# Side-chain replacements in an antibody Fv against an enterococcal Ig domain-containing protein

The starting design was an antibody Fv that sat against the strands and adjoining loops of a bacterial Ig domain-containing protein from Enterococcus, held mainly by its heavy chain.

Target sequence: MKYKRNIKMKEYTLGKDTHVSGELLGDIKTIRLEVDGELKRGSTLEFTDKTAFNYYAIDKIKNKHSKVYMVAFDDNDQYVLKRRVKIK

Starting design: VH: EVQLVESGGGLVQPGGSLRLSCVASGLTFDDYAMSWVRQAPGKGLEWVSAIMEDGSDTYYSDSVKGRFTISRDSSMNTLYLQMDSLRVEDTAVYFCARIGVVYSKEQNRIWYYVAYWGQGTLVTVSS VL: QSVVTQPPSVSAAPGQKVTISCSGGSFNIDRYTVSWYQQLPGTAPKLLIYDNNKRPSGIPDRFSGSKSGTSATLDITGLQTGDEADYYCGTGMSSGTMGVFGGGTKLTVL

This is the structural model for those sequences.
């Protein structure tokens, strides 16, 4: 069964977590963190309908007021969607 | 077919308030950022406000900041603009806009543009 | 007045080509993506060009966009009387940056 493309994430606890963790749904090739409009280094994944991920983020998320998103790209390096990382 | 239908415009005195609505159909509403763009009579286009797909981030032009509030309701597929402390210079046709997204590899940045426009609702602020 | 400048009007005969410019002066338009919008008389705007030179589905290839240096252009070839409209360029919005529309250009087809 094919999933509609999506990103589902756990909350990120500043000062406790080192990674943003969650699940990619649908055919997503690359994820990249966006922090206050700046895209960070990506993590390339094999195509699958459902993929767990664990993205190292402690060096990128510095305060809880930053606008942080996880951004998905397809196999043509085109934007697919983004989802807000909830920071507590 | 994407359709954006605005309502709530009308005549109001300076200092008054209005709430604009935009009902969206033919799209998965929660996938898209939304915006209001206005056009004063005989004038050009001006960005008013934008709201991200999850509702967590909002943007306002300096001319409306502190007076206007953008919001969205996923259950109703509706975008809102609450306009308070209205001024004569706020007189315009207000367009609902569905925002498109493009990744610029050269600039390493995501950019937003208006992909679809509603037909607009007229707000007249007159004493 | 917009910090992004367009000529107030342009005109050409049916079948000819017209070029509409979009420039920022001290506003560095090269740092932004540029989109173009058509507004037919009495109607809402419609997207013609996004990301400098891309056409959405349904826009004929006689509309083309480009960006070079601090300037962007919209070219319209094979002019038709139905192309008579106002044309706006717009810079992209980004996180922390509000977009800017040009002042608009009225195209008359003579």
């Amino acid at each position: 069964m094919k999933y509609k493309r999506n990103i589902k994430m756990k909350e990120y606890t500043l000062g406790k977590d080192t990674h943003v963790s969650g699940e990619l749904l649908g055919d997503i090739k690359t994820i990249r963190l966006e922090v206050d409009g700046e895209l960070k280094r990506g993590s390339t994944l094999e195509f699958t309908d459902k993929t767990a991920f664990n993205y190292y983020a402690i060096d990128k998320i510095k305060n809880k007021h930053s606008k942080v998103y996880m951004v998905a790209f397809d196999d043509n390096d085109q934007y697919v969607l983004k989802r807000r990382v909830k920071i507590k | 077919e994407v359709q954006l239908v605005e309502s709530g415009g009308g005549l109001v005195q300076p200092g008054g308030s209005l709430r604009l609505s935009c009902v969206a159909s033919g799209l998965t509403f929660d996938d898209y950022a939304m915006s209001w763009v206005r056009q004063a009579p005989g004038k050009g286009l001006e960005w008013v406000s934008a709201i991200m797909e999850d509702g967590s981030d909002t943007y306002y032009s300096d001319s409306v900041k502190g007076r206007f509030t953008i919001s969205r309701d996923s259950s109703m597929n509706t975008l809102y603009l609450q306009m308070d402390s209205l001024r004569v210079e706020d007189t315009a046709v207000y367009f609902c806009a569905r925002i498109g997204v493009v990744y610029s590899k050269e600039q390493n940045r995501i950019w937003y543009y208006v992909a679809y426009w509603g037909q607009g609702t007229l707000v007249t602020v007159s004493s | 007045q917009s910090v992004v400048t367009q000529p107030p009007s342009v005109s050409a005969a049916p079948g000819q080509k017209v070029t509409i410019s979009c420039s920022g002066g001290s506003f560095n338009i090269d740092r932004y993506t540029v989109s173009w919008y058509q507004q037919l008389p009495g109607t809402a705007p419609k997207l013609l060009i996004y990301d400098n030179n891309k056409r959405p589905s349904g826009i004929p290839d006689r509309f083309s966009g480009s960006k070079s240096g601090t300037s962007a252009t919209l070219d319209i070839t094979g002019l038709q009387t139905g192309d008579e409209a106002d044309y706006y360029c717009g810079t992209g919005m980004s996180s922390g940056t509000m977009g800017v529309f040009g002042g608009g250009t009225k195209l008359t087809v003579l």

Every structure and outcome described here was computed, not measured. Numbering runs sequentially along each chain, not by an antibody scheme.

In CDR-H3, heavy-chain V101, Y103 and I110 covered a hydrophobic patch formed by target L39, V71, F73 and Y79, while Y103, N108 and Y112 added hydrogen bonds. Heavy-chain D31 in CDR-H1 formed a salt bridge with target K4, and D57 in CDR-H2 paired with target K67 and R84.

## Heavy-chain I110->L

I110 packed against target L39, V71 and Y79. With leucine there, predicted binding was improved. The partners stayed the same, so the contacts did not explain the gain, though moving the branch away from the backbone may have eased the fit. L110 was carried forward.

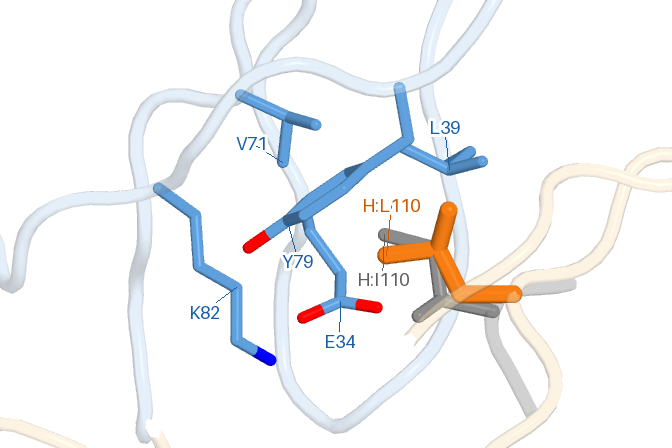
Heavy-chain I110->L near target L39, V71 and Y79, with the old side chain gray, the new one orange and target residues blue. Dashes in these pictures mark polar contacts in a single prediction; the description keeps to bonds found in a majority of the models.

## Light-chain K54->H

K54 in CDR-L2 only grazed target Q78. Predicted binding was unchanged by the replacement. Histidine made no lasting contact, suggesting a position too peripheral to matter, and K54 stayed.

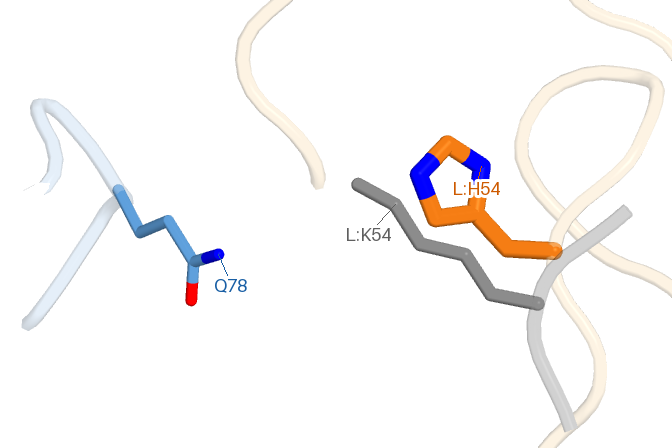
Light-chain K54->H with target Q78.

## Heavy-chain D57->Q, K105->Y, R109->V and L110->W

D57 bonded to target K67, Y69 and R84, and K105 paired with target D77. R109 brushed target L39, and L110 sat on the hydrophobic patch. Predicted affinity fell sharply, and the variant was dropped.

The Fv adopted a different pose. Q57 and V109 made no stable contacts, Y105 reached target E34 and Y79, and W110 lay against target R32, L39 and F73. Tryptophan's bulk and the lost salt bridges were possible causes, but could not be separated.

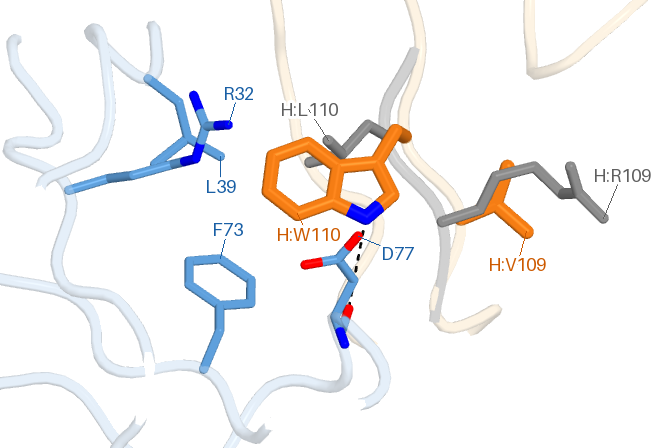
Heavy-chain L110->W and R109->V near target R32, L39, F73 and D77, with the old binder laid onto the new pose.

## Heavy-chain N108->S

N108 hydrogen-bonded to target R32. The serine variant was predicted to bind better. S108 kept that bond, packed against target L39 and made a backbone-to-backbone hydrogen bond with it, while heavy-chain R109 bonded to the backbone of target G37. A smaller polar side chain probably let the loop settle closer. S108 joined the best design so far.

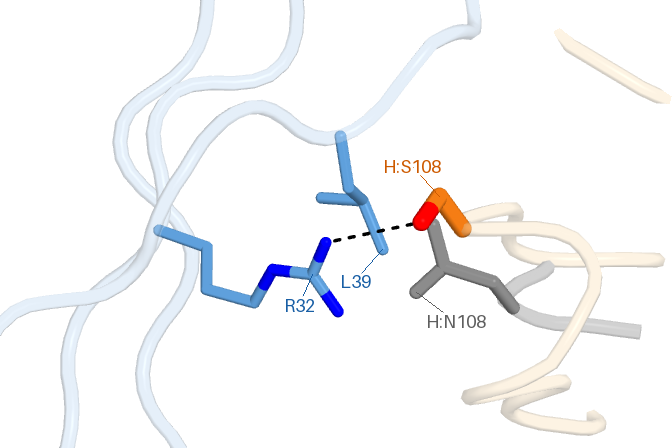
Heavy-chain N108->S with target R32 and L39.

## Heavy-chain E106->D, S108->G, L110->I and W111->F

E106 and W111 had no persistent target contacts, whereas S108 engaged target R32 and L39, and L110 covered the patch. Predicted binding was much weaker, so none of these replacements was kept.

D106 and F111 stayed clear of the target. G108 retained only the backbone bond to target L39, and I110 reversed an earlier gain without changing partners. Both may have contributed, as may a change in loop shape.

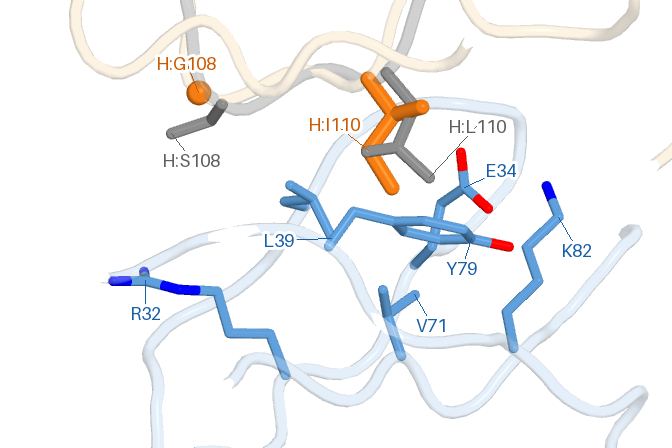
Heavy-chain L110->I and S108->G near target R32, L39, V71 and Y79.

## Heavy-chain V101->L

V101 rested on target Y79. Lengthening it to leucine was expected to reduce affinity greatly. L101 still touched that ring, but heavy-chain K105 lost its salt bridge to target D77, and S108 lost its side-chain hold on target R32 and L39. The extra bulk seemed to disturb the rest of CDR-H3. Valine was retained.

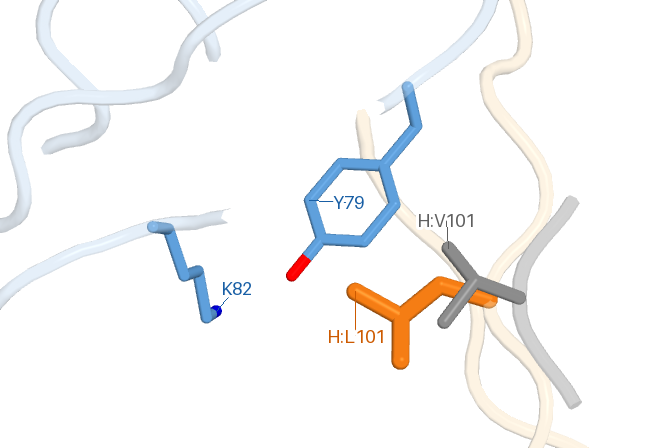
Heavy-chain V101->L with target Y79 and K82.

## Heavy-chain S108->I, R109->K, L110->Y and Y112->T

These residues engaged target R32 and L39 (S108), G37 (R109), the patch (L110) and K82 (Y112). The variant was predicted to bind far worse and was set aside. It had no reliable pose, so its contacts could not be read. Larger side chains at 108 and 110 may have crowded a closely fitting loop.

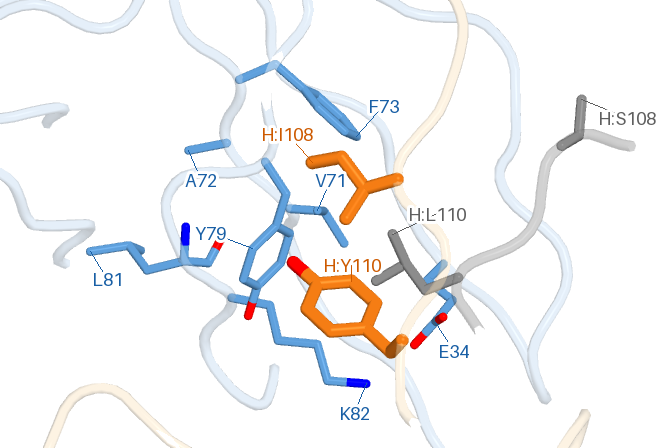
Heavy-chain S108->I and L110->Y near target V71, F73, Y79 and K82, with the variant laid onto the earlier design's pose.

## Heavy-chain D31->N, M52->E and S104->D with light-chain S95->T

In the best design so far, heavy-chain D31 and S104 made no consistent target contacts. Heavy-chain M52 skimmed target Y69 and K82, and light-chain S95 in CDR-L3 skimmed target D36 and G37. Predicted affinity rose.

Heavy-chain N31 packed against target L81 and hydrogen-bonded to R83. Heavy-chain E52 formed a salt bridge with target K82 and leaned on Y69, while D104 remained free. Light-chain T95 hydrogen-bonded to target E34 and K82. Heavy-chain D30 and E53 also gained contacts along target L81 to R83. This wider polar network plausibly explained the gain, though no single replacement could be credited. All four were carried forward.

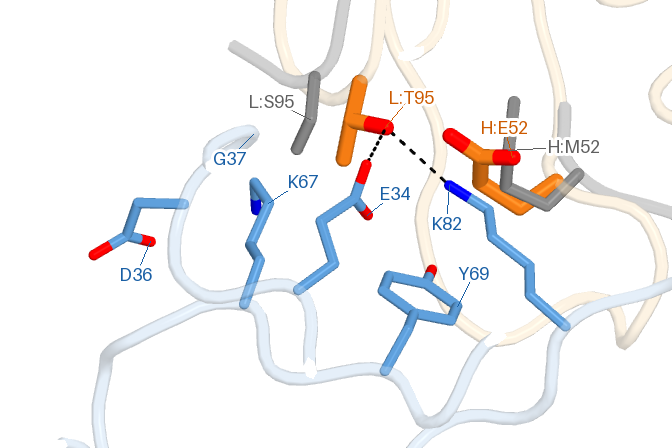
Light-chain S95->T and heavy-chain M52->E near target E34, Y69 and K82.

## Heavy-chain Y103->W

Y103 hydrogen-bonded to target R32 and packed against L39, F73 and D77. Predicted binding stayed about the same. Tryptophan covered the same residues, but neither it nor heavy-chain S108 bonded to target R32. Broader packing may have offset that loss. Y103 remained.

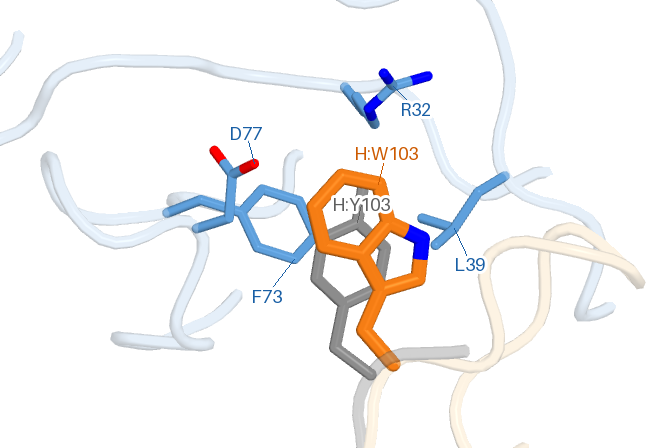
Heavy-chain Y103->W with target R32, L39, F73 and D77.

## Heavy-chain E53->Y

E53 formed a salt bridge with target R83, hydrogen-bonded to Y79 and the K82 backbone, and touched L81. The replacement left predicted affinity level. Y53 packed against target Y69 and R83 and bonded to the R84 backbone, apparently trading one workable arrangement for another. It was not adopted.

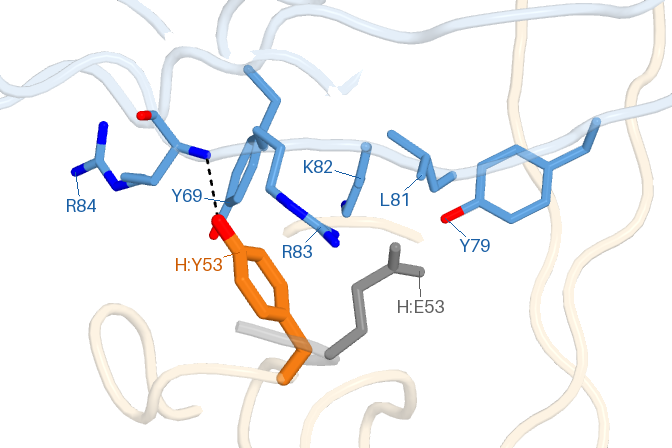
Heavy-chain E53->Y near target Y69, Y79 and L81 to R84.

## Heavy-chain E52->Y

E52 paired with target K82 and lay against Y69. With tyrosine, predicted binding was reduced. The ring touched both residues but could not form the salt bridge, and heavy-chain D30, N31 and E53 lost contacts with target L81 or R83. Lost charge, added bulk or both may have been responsible. E52 stayed.

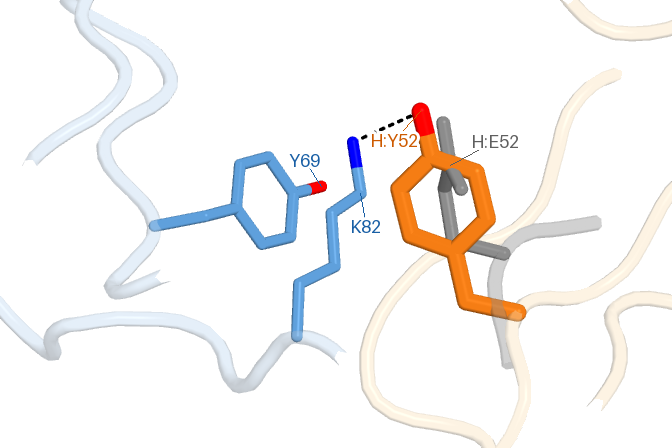
Heavy-chain E52->Y with target Y69 and K82.

## Heavy-chain D57->E, Y59->W, L110->M and Y112->F

D57 engaged target K67, Y69 and R84, and Y59 leaned on target K67. L110 covered the patch, now including target F73, and Y112 hydrogen-bonded to target K82. Predicted affinity fell steeply, and the variant was discarded.

E57 held only target K67, M110 missed target F73, and W59 and F112 made no lasting contacts. Phenylalanine lacks the hydroxyl that had bonded to the lysine, but that was only one of several losses that may have added up.

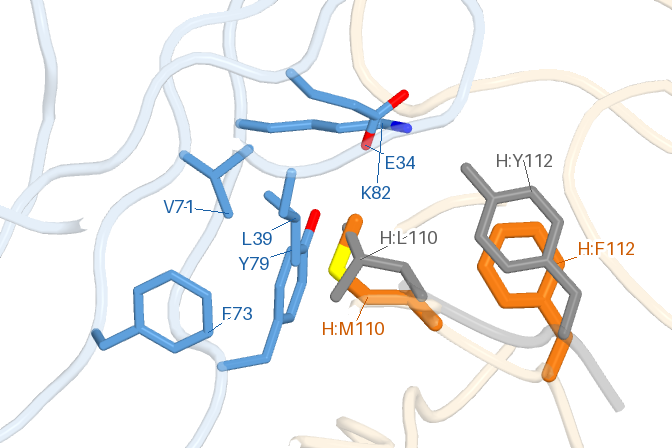
Heavy-chain L110->M and Y112->F near target L39, V71, F73, Y79 and K82.

## Heavy-chain E53->V, S56->Q, Y59->G and Y103->V

E53 engaged target Y79 and L81 to R83, S56 touched target Y69 and R84, and Y59 touched target K67. Y103 spanned target R32, L39, F73 and D77. Predicted binding was essentially unchanged, and the variant was not kept.

V53 packed against target Y69 and K82, and V103 still covered target L39 and F73. Q56 hardly reached target R84, and G59 had no stable contact. New contacts from heavy-chain N31 and Y32 to target Y79, and from D54 to target Y69, may have compensated.

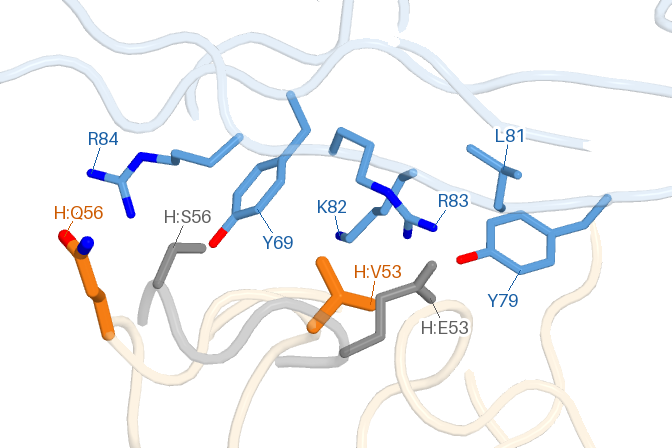
Heavy-chain E53->V and S56->Q near target Y69, Y79, K82, R83 and R84.

## Heavy-chain L110->R

L110 packed against target L39, V71, F73 and Y79. The arginine variant was predicted to bind much worse. R110 left the patch and formed a salt bridge with target E34, close to the like charge of target K82. That pairing apparently could not repay the lost hydrophobic packing and the likely repulsion. Leucine was retained.

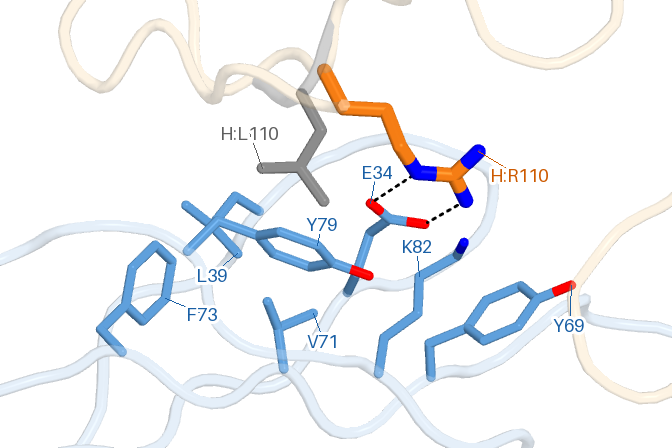
Heavy-chain L110->R near target E34, L39, V71, F73, Y79 and K82.

## Heavy-chain S56->A

S56 hydrogen-bonded to target Y69 and touched R84. Removing its hydroxyl made no real difference to predicted binding. Alanine kept only the packing against target R84, suggesting that the hydrogen bond contributed little. S56 stayed.

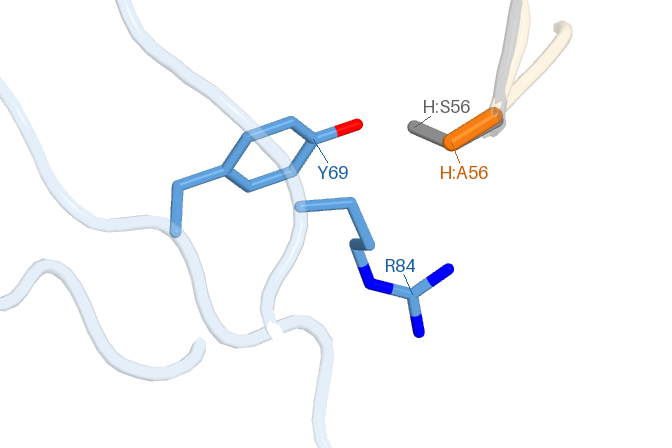
Heavy-chain S56->A with target Y69 and R84.

## Heavy-chain D57->I

D57 formed salt bridges with target K67 and R84 and a hydrogen bond with Y69. Predicted affinity held steady with isoleucine. I57 packed against both basic side chains, while heavy-chain E52 exchanged its salt bridge to target K82 for a hydrogen bond to Y69. Neither acid's pairing therefore looked indispensable, and the earlier losses involving position 57 probably had other contributors. D57 remained.

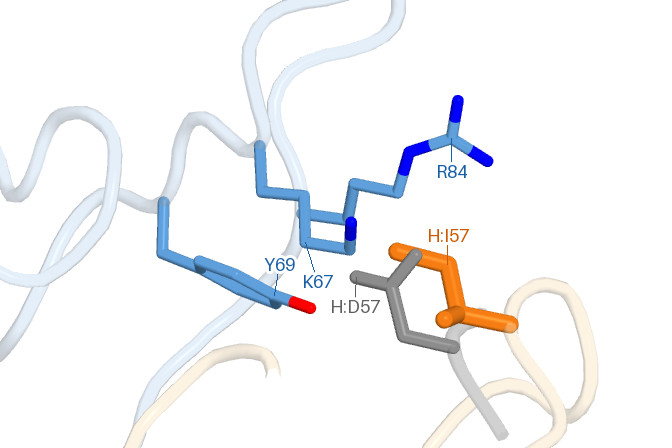
Heavy-chain D57->I with target K67, Y69 and R84.

## Heavy-chain D30->W

D30 hydrogen-bonded through its backbone to target R83. Predicted binding was neither stronger nor weaker after the replacement. Tryptophan packed against target K4 instead, apparently an even exchange, and was not adopted.

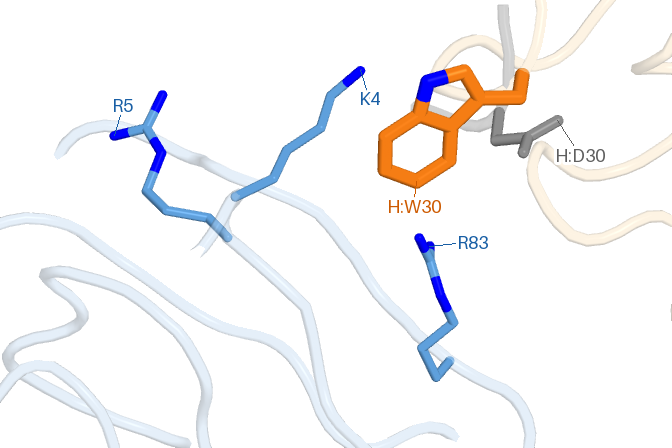
Heavy-chain D30->W with target K4, R5 and R83.

## The resulting design

The best design overall carried heavy-chain D31->N, M52->E, S104->D, N108->S and I110->L with light-chain S95->T. It was predicted to bind far better than the starting design, with a confidently modelled interface.

Final design: VH: EVQLVESGGGLVQPGGSLRLSCVASGLTFDNYAMSWVRQAPGKGLEWVSAIEEDGSDTYYSDSVKGRFTISRDSSMNTLYLQMDSLRVEDTAVYFCARIGVVYDKEQSRLWYYVAYWGQGTLVTVSS VL: QSVVTQPPSVSAAPGQKVTISCSGGSFNIDRYTVSWYQQLPGTAPKLLIYDNNKRPSGIPDRFSGSKSGTSATLDITGLQTGDEADYYCGTGMSTGTMGVFGGGTKLTVL

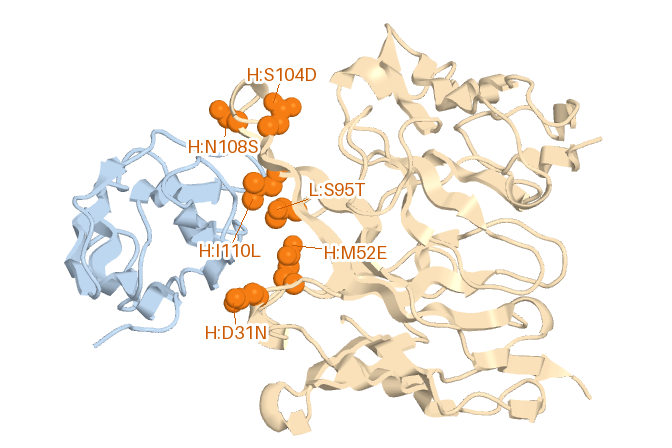
The whole final complex, with the target pale blue, the binder pale orange and side chains that differ from the start as orange spheres.

## What this target wants from a binder

The predictions favored a closely fitting CDR-H3 over target L39, V71, F73 and Y79. On the heavy chain, that meant leucine at 110, compact valine at 101 and small, polar serine at 108 beside target R32. Position 103 accepted either tyrosine or tryptophan.

Around target K82 and R83, the predictions favored the polar set of heavy-chain N31 and E52 with light-chain T95, although these were gained together. Heavy-chain Y112 also bonded to target K82, but was never tested alone. Heavy-chain 30, 53, 56 and 57 and light-chain 54 tolerated the single replacements tried.

The replacements to avoid, by these predictions, were heavy-chain arginine at 110, leucine at 101 and tyrosine at 52. Every combination that replaced heavy-chain L110 alongside other CDR-H3 residues was also predicted to bind far worse.